The target was SsrA-binding protein from Clostridium botulinum: MSKKKGSNTLAENRKARHDYFIEETYEAGIELVGTEVKSIRQGKANLKDSYAEIRNGEVFVRNMHISPYEQGNIYNKDPLRDRKLLLHKSEIYKLVGFTTQQGYTLIPLSLYLKHGRVKVSLAVAKGKKNYDKRDAMLEKAAKREMDRQIKERSRY

The starting design was an 88-residue minibinder: MSKYILELNGYYLELDEDGALEINDGDEPFEEEGIYEALLPVYPADADEDDAYMSQYTAIIYIDEDGNFEISEEEFEKLIKRYKEDNQ

Predicted structure:
Amino acid sequence: MSKKKGSNTLAENRKARHDYFIEETYEAGIELVGTEVKSIRQGKANLKDSYAEIRNGEVFVRNMHISPYEQGNIYNKDPLRDRKLLLHKSEIYKLVGFTTQQGYTLIPLSLYLKHGRVKVSLAVAKGKKNYDKRDAMLEKAAKREMDRQIKERSRY
Amino acid sequence: MSKYILELNGYYLELDEDGALEINDGDEPFEEEGIYEALLPVYPADADEDDAYMSQYTAIIYIDEDGNFEISEEEFEKLIKRYKEDNQ
């Protein structure tokens, strides 16, 4: 039985495209294990409420749900594990610039195939209707980071 | 014969467990010499597409002054070990 390869698009974040103003988009690689690739190709990835953050110069997507692959058993990973994205260094510098401004969030818009690889369309986004909630979430995250930096800078 | 295929920017690299590399036709190659972090699909070359697991891992590669793709034996062995731990 021959199996036809699917379309380029494997998952879409349709709510995000409705709820956000998209400032820029970037093509990113994503580290995946084999069971996750199987699940994504079956359409079992959910991008709703996922976001990316930058840690020590690297970009990670969080809250992206990839369902366990039914035949994967012990090889299945945590469906919500953080996953490393691959971008050019110049692109990461641009993302850092955006994420230090209030109101910007990094949002995966879609997963798609390119040359046999799963890729991510990553957006720099600003919310339309939930602007205050996002600002509060970003402000809370910035406050946590500021509190950590104050502790670390304490030279008493 | 077991092989692991690495694909990079439209070039198809066929690797066996000993790390042999061949460049197949694809998109226009990287021409600048240098060290790059690339996203490499990893799976056994003899695998049936429907039955095989394909992982995607980042890895360090080298492009020489002639445009040839190289991966160190150490980096290749790490990819294969990771693949086996994740998928076998």

The site centred on target residues G29 to K38, which ran from a strand through a short loop into a helix. Around them lay the target's Y69, Q71 and Y75, a hydrophobic foothold at L86, and several basic side chains, including K77, K84, R117 and K119. All structures and binding outcomes here were computed, and none has been measured.

The binder laid its fourth strand, carrying S55, Q56 and T58, along target residues I30 to G34. Its third strand reached the target's K84, L86 and R117, the loop bearing its Y53 covered the target helix, and its own terminal helix formed salt bridges with the target's E31 and K77. Each variant changed the binder and was compared with the running best, initially the starting design.

Modeling suggested that, with Q56K, the binder lost much of its affinity for the target. The glutamine, in the fourth strand, had hydrogen-bonded to the backbone of target I30 and V118 and rested against R117 and V118, while its main chain paired with target L32. With lysine, the binder could not be placed reliably. An amide can both donate and accept hydrogen bonds, whereas lysine only donates, and it would probably have brought a positive charge close to target R117.

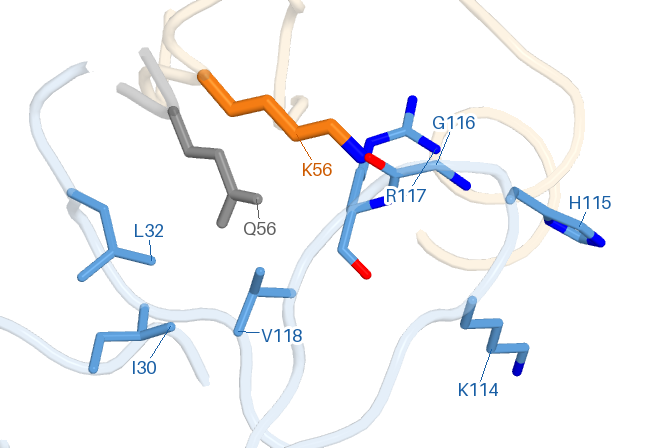
Q56K laid onto the earlier pose, with the old side chain gray, the new one orange, and target residues including I30, L32, R117 and V118 blue. Throughout, dashed lines are the polar contacts of just the one model drawn; some don't hold up in repeat predictions, and the text doesn't count them.

With P41A, predicted affinity went up, and this variant became the running best. The proline, in the third strand, had leaned on target R117, which the alanine only grazed. The contacts therefore did not explain the gain. Proline lacks a backbone NH and often fits strands poorly, so alanine may have suited the binder's own fold better.

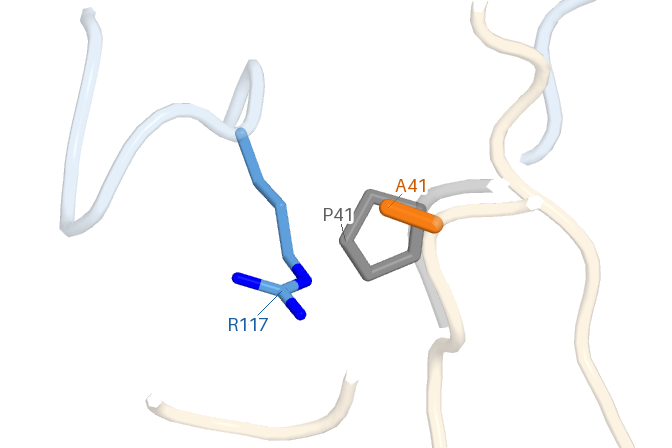
P41A beside target R117.

The computed effect of D50P on binding was detrimental. The backbone of this loop residue had hydrogen-bonded to target K38, but the proline made no consistent contact, and binder Y53 also lost its packing against target G34, T35 and K38. Proline restricts backbone geometry, so it plausibly reshaped the loop and displaced the tyrosine.

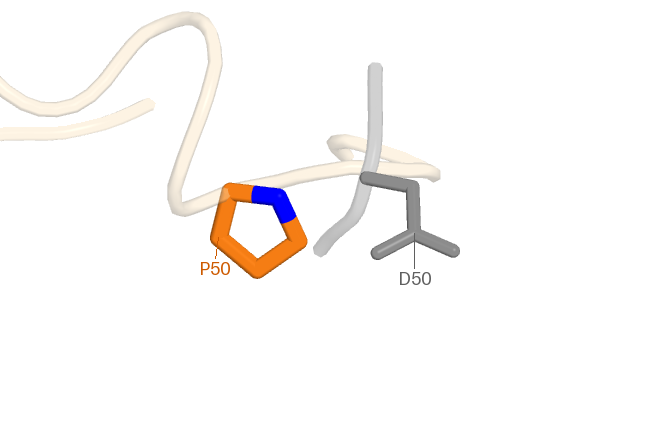
D50P, with the old binder laid onto the new pose and no target residue near enough to draw.

Upon S55V, the modeled binder lost affinity. The serine, in the fourth strand, had sat against target V33 and hydrogen-bonded to the backbone of G34. Valine kept the packing but had no hydroxyl for the bond. Binder D50 also let go of target K38, and binder M54 of target V37. The missing hydroxyl, the branched side chain's extra bulk, or both could have been responsible.

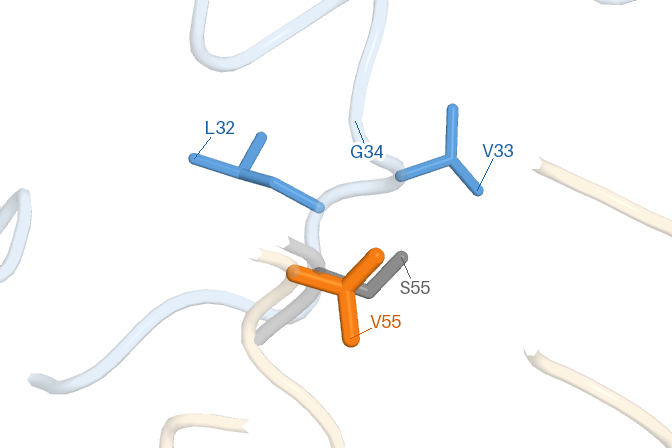
S55V with target L32, V33 and G34.

Predicted affinity fell sharply with Q56I. The glutamine's bonds to the backbone of target I30, L32 and V118 gave way to a complex with no dependable arrangement. Isoleucine offered hydrophobic surface but no side-chain hydrogen bonding, which suggested that packing alone could not replace the amide.

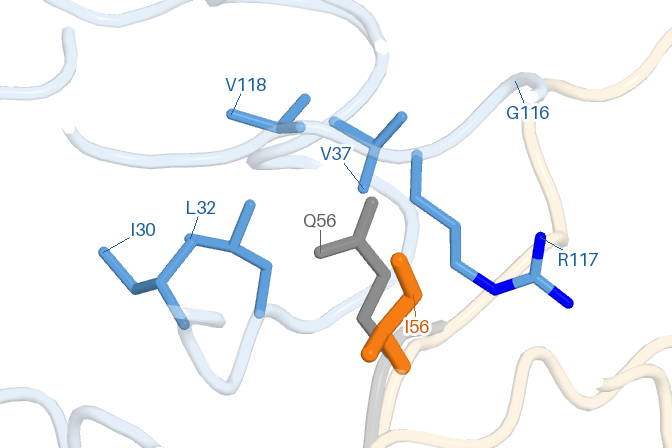
Q56I laid onto the earlier pose, among target residues including I30, L32, V37 and V118.

The effect of E49R/D86E was predicted to be unfavorable. In the binder's loop, E49 had only brushed target K38, and the arginine sat near the like charge of target R117. In the binder's helix, E86 lay against target V33 and K77 but lacked the salt bridge that D86 had made with K77. A new salt bridge from binder E7 to target R117 did not rescue the variant. Either change could have contributed to the loss.

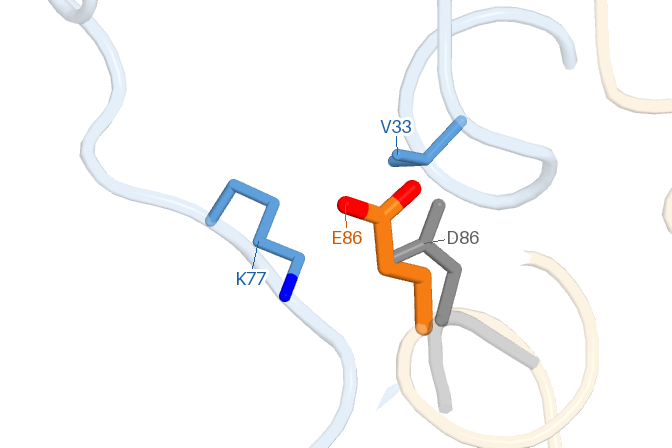
The D86E change of E49R/D86E, with target V33 and K77.

Modeling indicated that D86E alone also cost the binder affinity. Again the salt bridge to target K77 became simple packing, while contact with V33 remained, and a new hydrogen bond from binder N9 to target R117 did not make up the difference. The charge was unchanged, so the extra methylene probably put the carboxylate in a poorer position to meet the lysine.

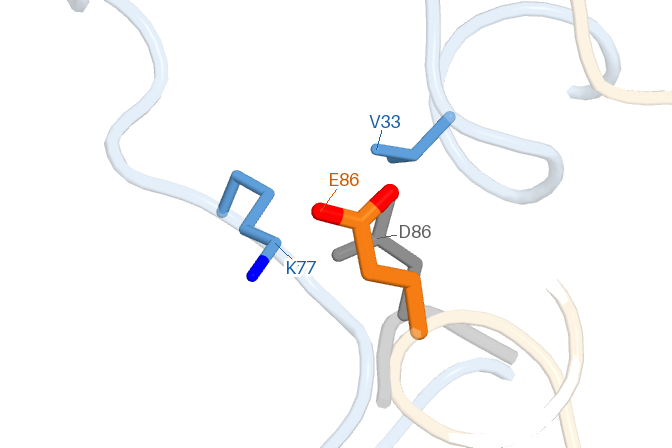
D86E with target V33 and K77.

For A52L, predicted affinity stayed about level, and the change was not kept. Both residues hydrogen-bonded to target K38 through the main chain, which may explain why this loop position tolerated a larger side chain. The contacts of binder D50 with target K38 and binder M54 with target V37 disappeared here too, so neither seemed essential.

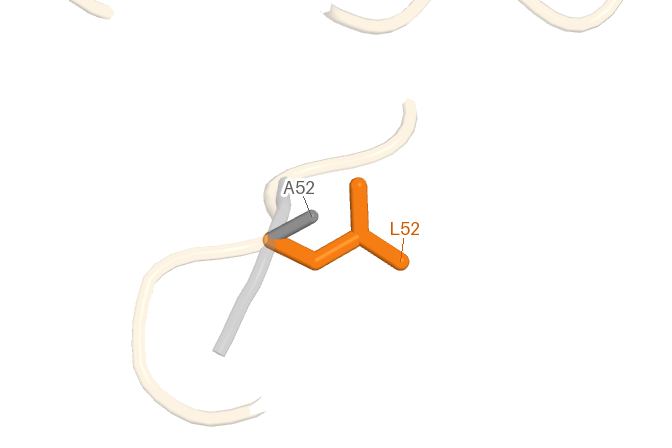
A52L, with no target residue close enough to be shown.

The computed effect of Q56L was severely detrimental. The glutamine had tied the binder to the backbone of target I30 and V118, and with leucine no trustworthy binding mode emerged. Leucine is close to glutamine in size and, unlike isoleucine, is unbranched at the beta carbon, which pointed to the missing amide more than to shape.

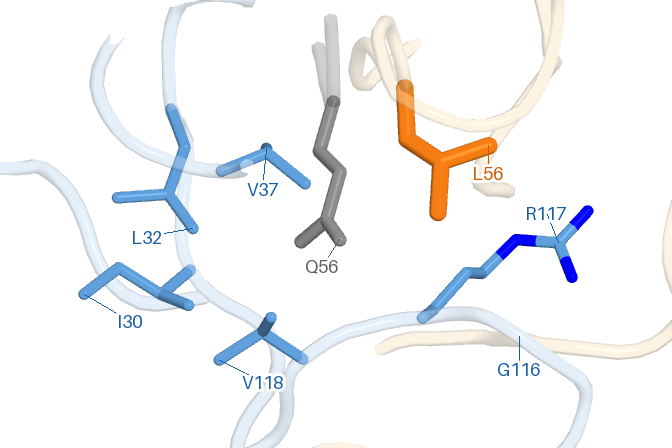
Q56L laid onto the earlier pose, with target I30, L32, V37 and G116 to V118.

With A52Q/Y57I, the models suggested that the binder lost affinity. Q52 preserved the backbone bond to target K38. In the fourth strand, Y57 had only skimmed target E31 and L32, and I57 skimmed E31 alone. Among several shifts elsewhere, binder T58 lost its hydrogen bond to target K84. Removing the aromatic ring may have unsettled the strand, although neither change was tested alone.

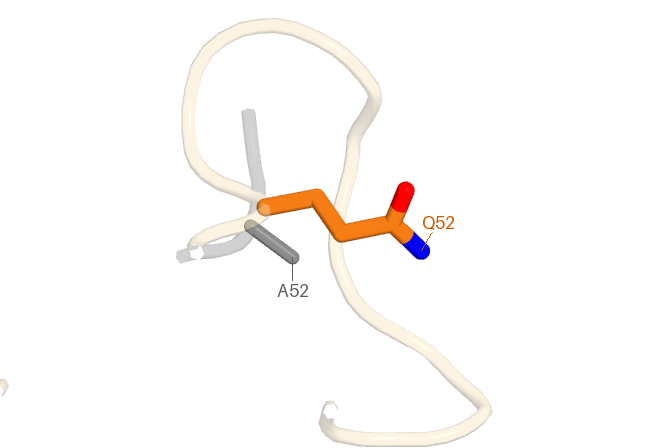
The A52Q change, with no target residue within drawing distance.

Predicted affinity dropped steeply with L39K/A52L. L39, in the third strand, had nestled against target G29 and K119, and the variant could not be positioned with any certainty. Since A52L alone had been about neutral, L39K was the likelier cause. It would have replaced a hydrophobic contact with a positive charge beside a target lysine.

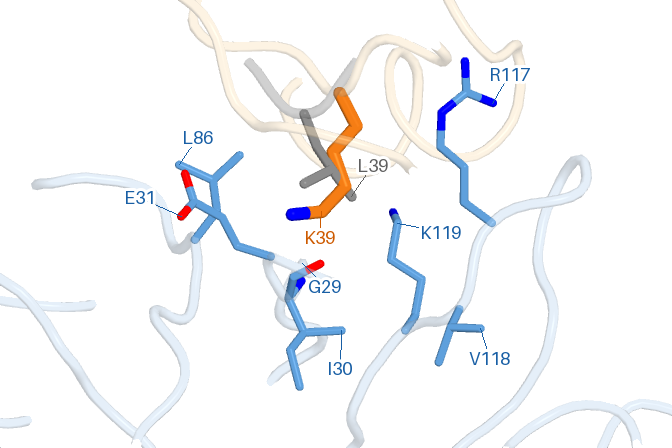
L39K laid onto the earlier pose, with target residues including G29, L86, R117 and K119.

The predicted effect of Y53K/T58P was strongly unfavorable. Y53 had spread across target G34, T35, K38 and Y69 and hydrogen-bonded to the backbone of Q71, whereas lysine reached only G34 and T35. T58 had hydrogen-bonded to target E31 through both backbone and side chain, and to K84 as well. Proline, with neither an NH nor a hydroxyl, kept only packing against target E31 and L86. Both positions gave up interactions, so the loss could not be assigned to one.

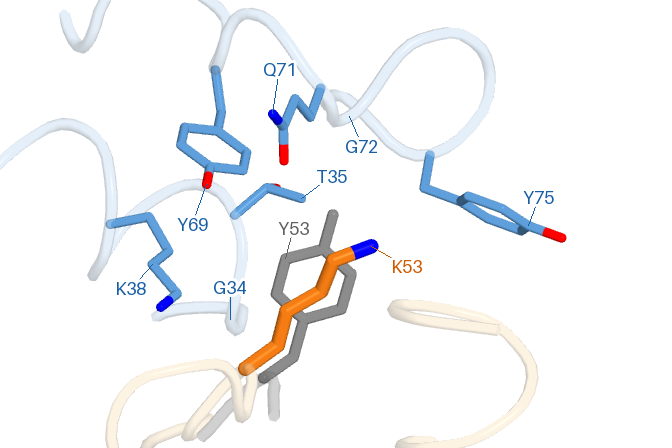
Y53K with target residues including G34, T35, K38, Y69 and Q71.

Modeling suggested that, upon A41E, the binder gained affinity, making this the running best. Where alanine had hardly reached target R117, glutamate lay against it and formed a salt bridge. The pose also shifted: the backbone of binder L15 bonded to target R117, and binder D16 met target R117 and formed a salt bridge with K119, while binder L39 left target G29. An acid suited this basic patch, but the gain may have owed as much to the repositioning as to the direct bridge.

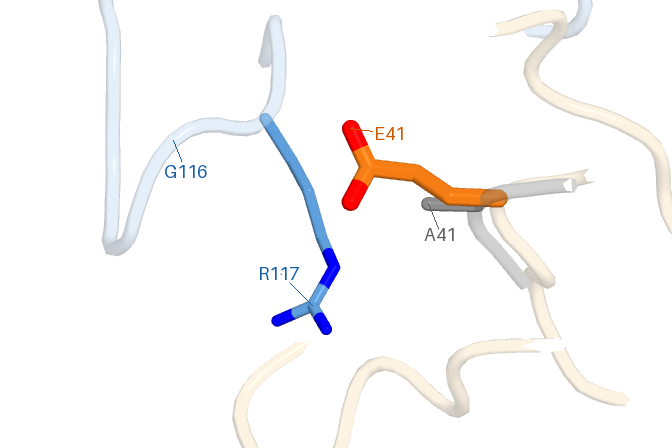
A41E with target G116 and R117.

Computed affinity rose with E22I/S55A, and both changes entered the running best. Loop residue E22 had been at the fringe of target H88 and K89, and I22 remained at the fringe of K89. A55 kept the contact with target V33 but gave up the bond to G34. These contacts did not explain the improvement, and neither change was isolated. Since alanine lost the same bond as valine, bulk may have been valine's problem, unless E22I was masking a cost here.

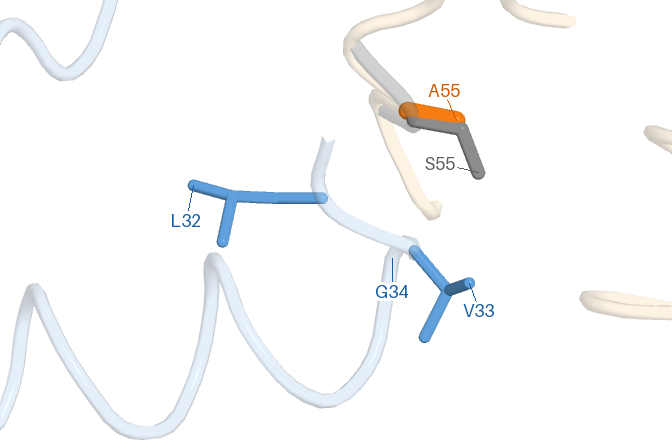
The S55A change with target L32, V33 and G34.

The modeled effect of E41D/T58P on binding was heavily detrimental. In the running best, E41 had only slight contact with target G116 and R117. D41 made a salt bridge to R117, although binder E14 lost its own. P58 again forfeited the hydrogen bonds to target E31 and K84, and binder E37 again came off target L86. The same losses in two much poorer variants implicated T58P, though it was never tested alone.

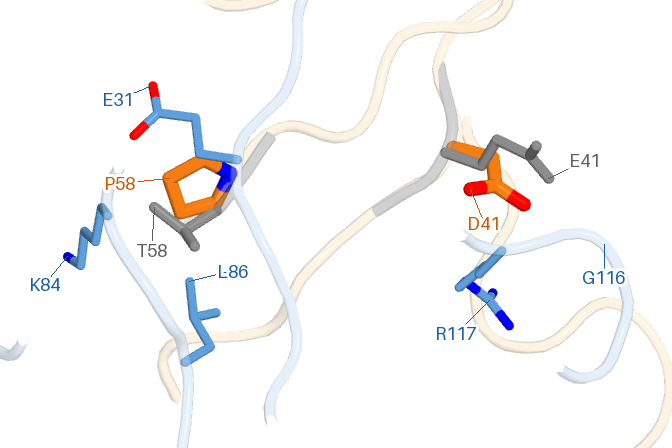
E41D/T58P with target E31, K84, L86, G116 and R117.

Upon Q56V, the binder was predicted to lose a great deal of affinity. The glutamine had still held the backbone of target I30, L32 and V118, and valine left no reliable docking geometry. Valine generally favors strands, but it is short and nonpolar and, like the other replacements here, presumably could not reproduce the amide's bonds.

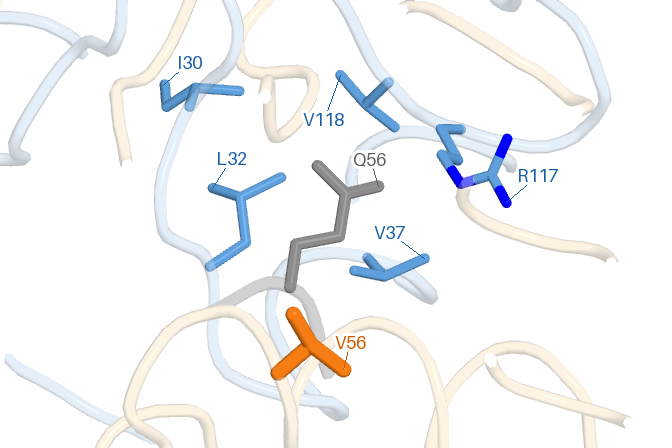
Q56V laid onto the earlier pose, with target I30, L32, V37, R117 and V118.

The overall best design carried E22I/P41E/S55A, with position 41 having passed through alanine. It was predicted to bind far better than the start, and its interface was modeled with confidence.

Its sequence was: MSKYILELNGYYLELDEDGALIINDGDEPFEEEGIYEALLEVYPADADEDDAYMAQYTAIIYIDEDGNFEISEEEFEKLIKRYKEDNQ

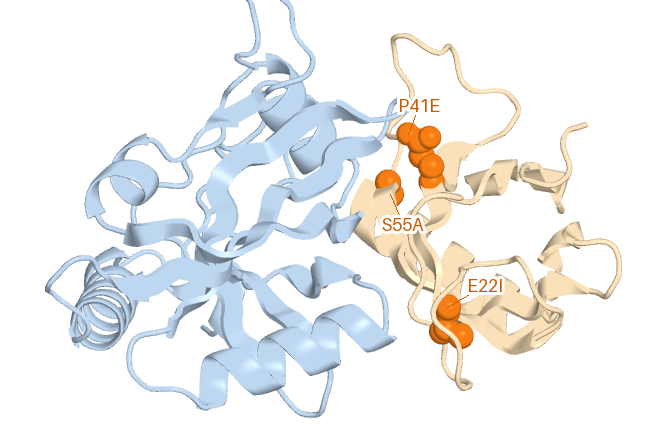
The final complex, with the target pale blue, the binder pale orange, and the side chains of E22I/P41E/S55A as orange spheres.

Taken together, the predictions favored a binder strand hydrogen-bonded along target I30 to L32. The clearest preference was for glutamine at binder position 56, bridging the backbone of target I30 and V118. Threonine at 58 appeared to suit target E31 and K84, a hydrophobic leucine at 39 suited the surface near target G29, and the short aspartate at 86 paired with target K77. On less direct evidence, the models favored a small residue at binder position 55 against target V33 and an aromatic one at 53 over the target helix, while position 52 tolerated leucine.

The basic patch around target R117 and K119 favored acidic partners, with glutamate at binder position 41 nearby and binder E14 and D16 making the salt bridges there in the final model. The predictions argued against lysine or aliphatic residues at binder position 56, valine at 55 and a longer acid at 86. They also disfavored proline at 50 and probably at 58, and added positive charge facing the target's basic patch.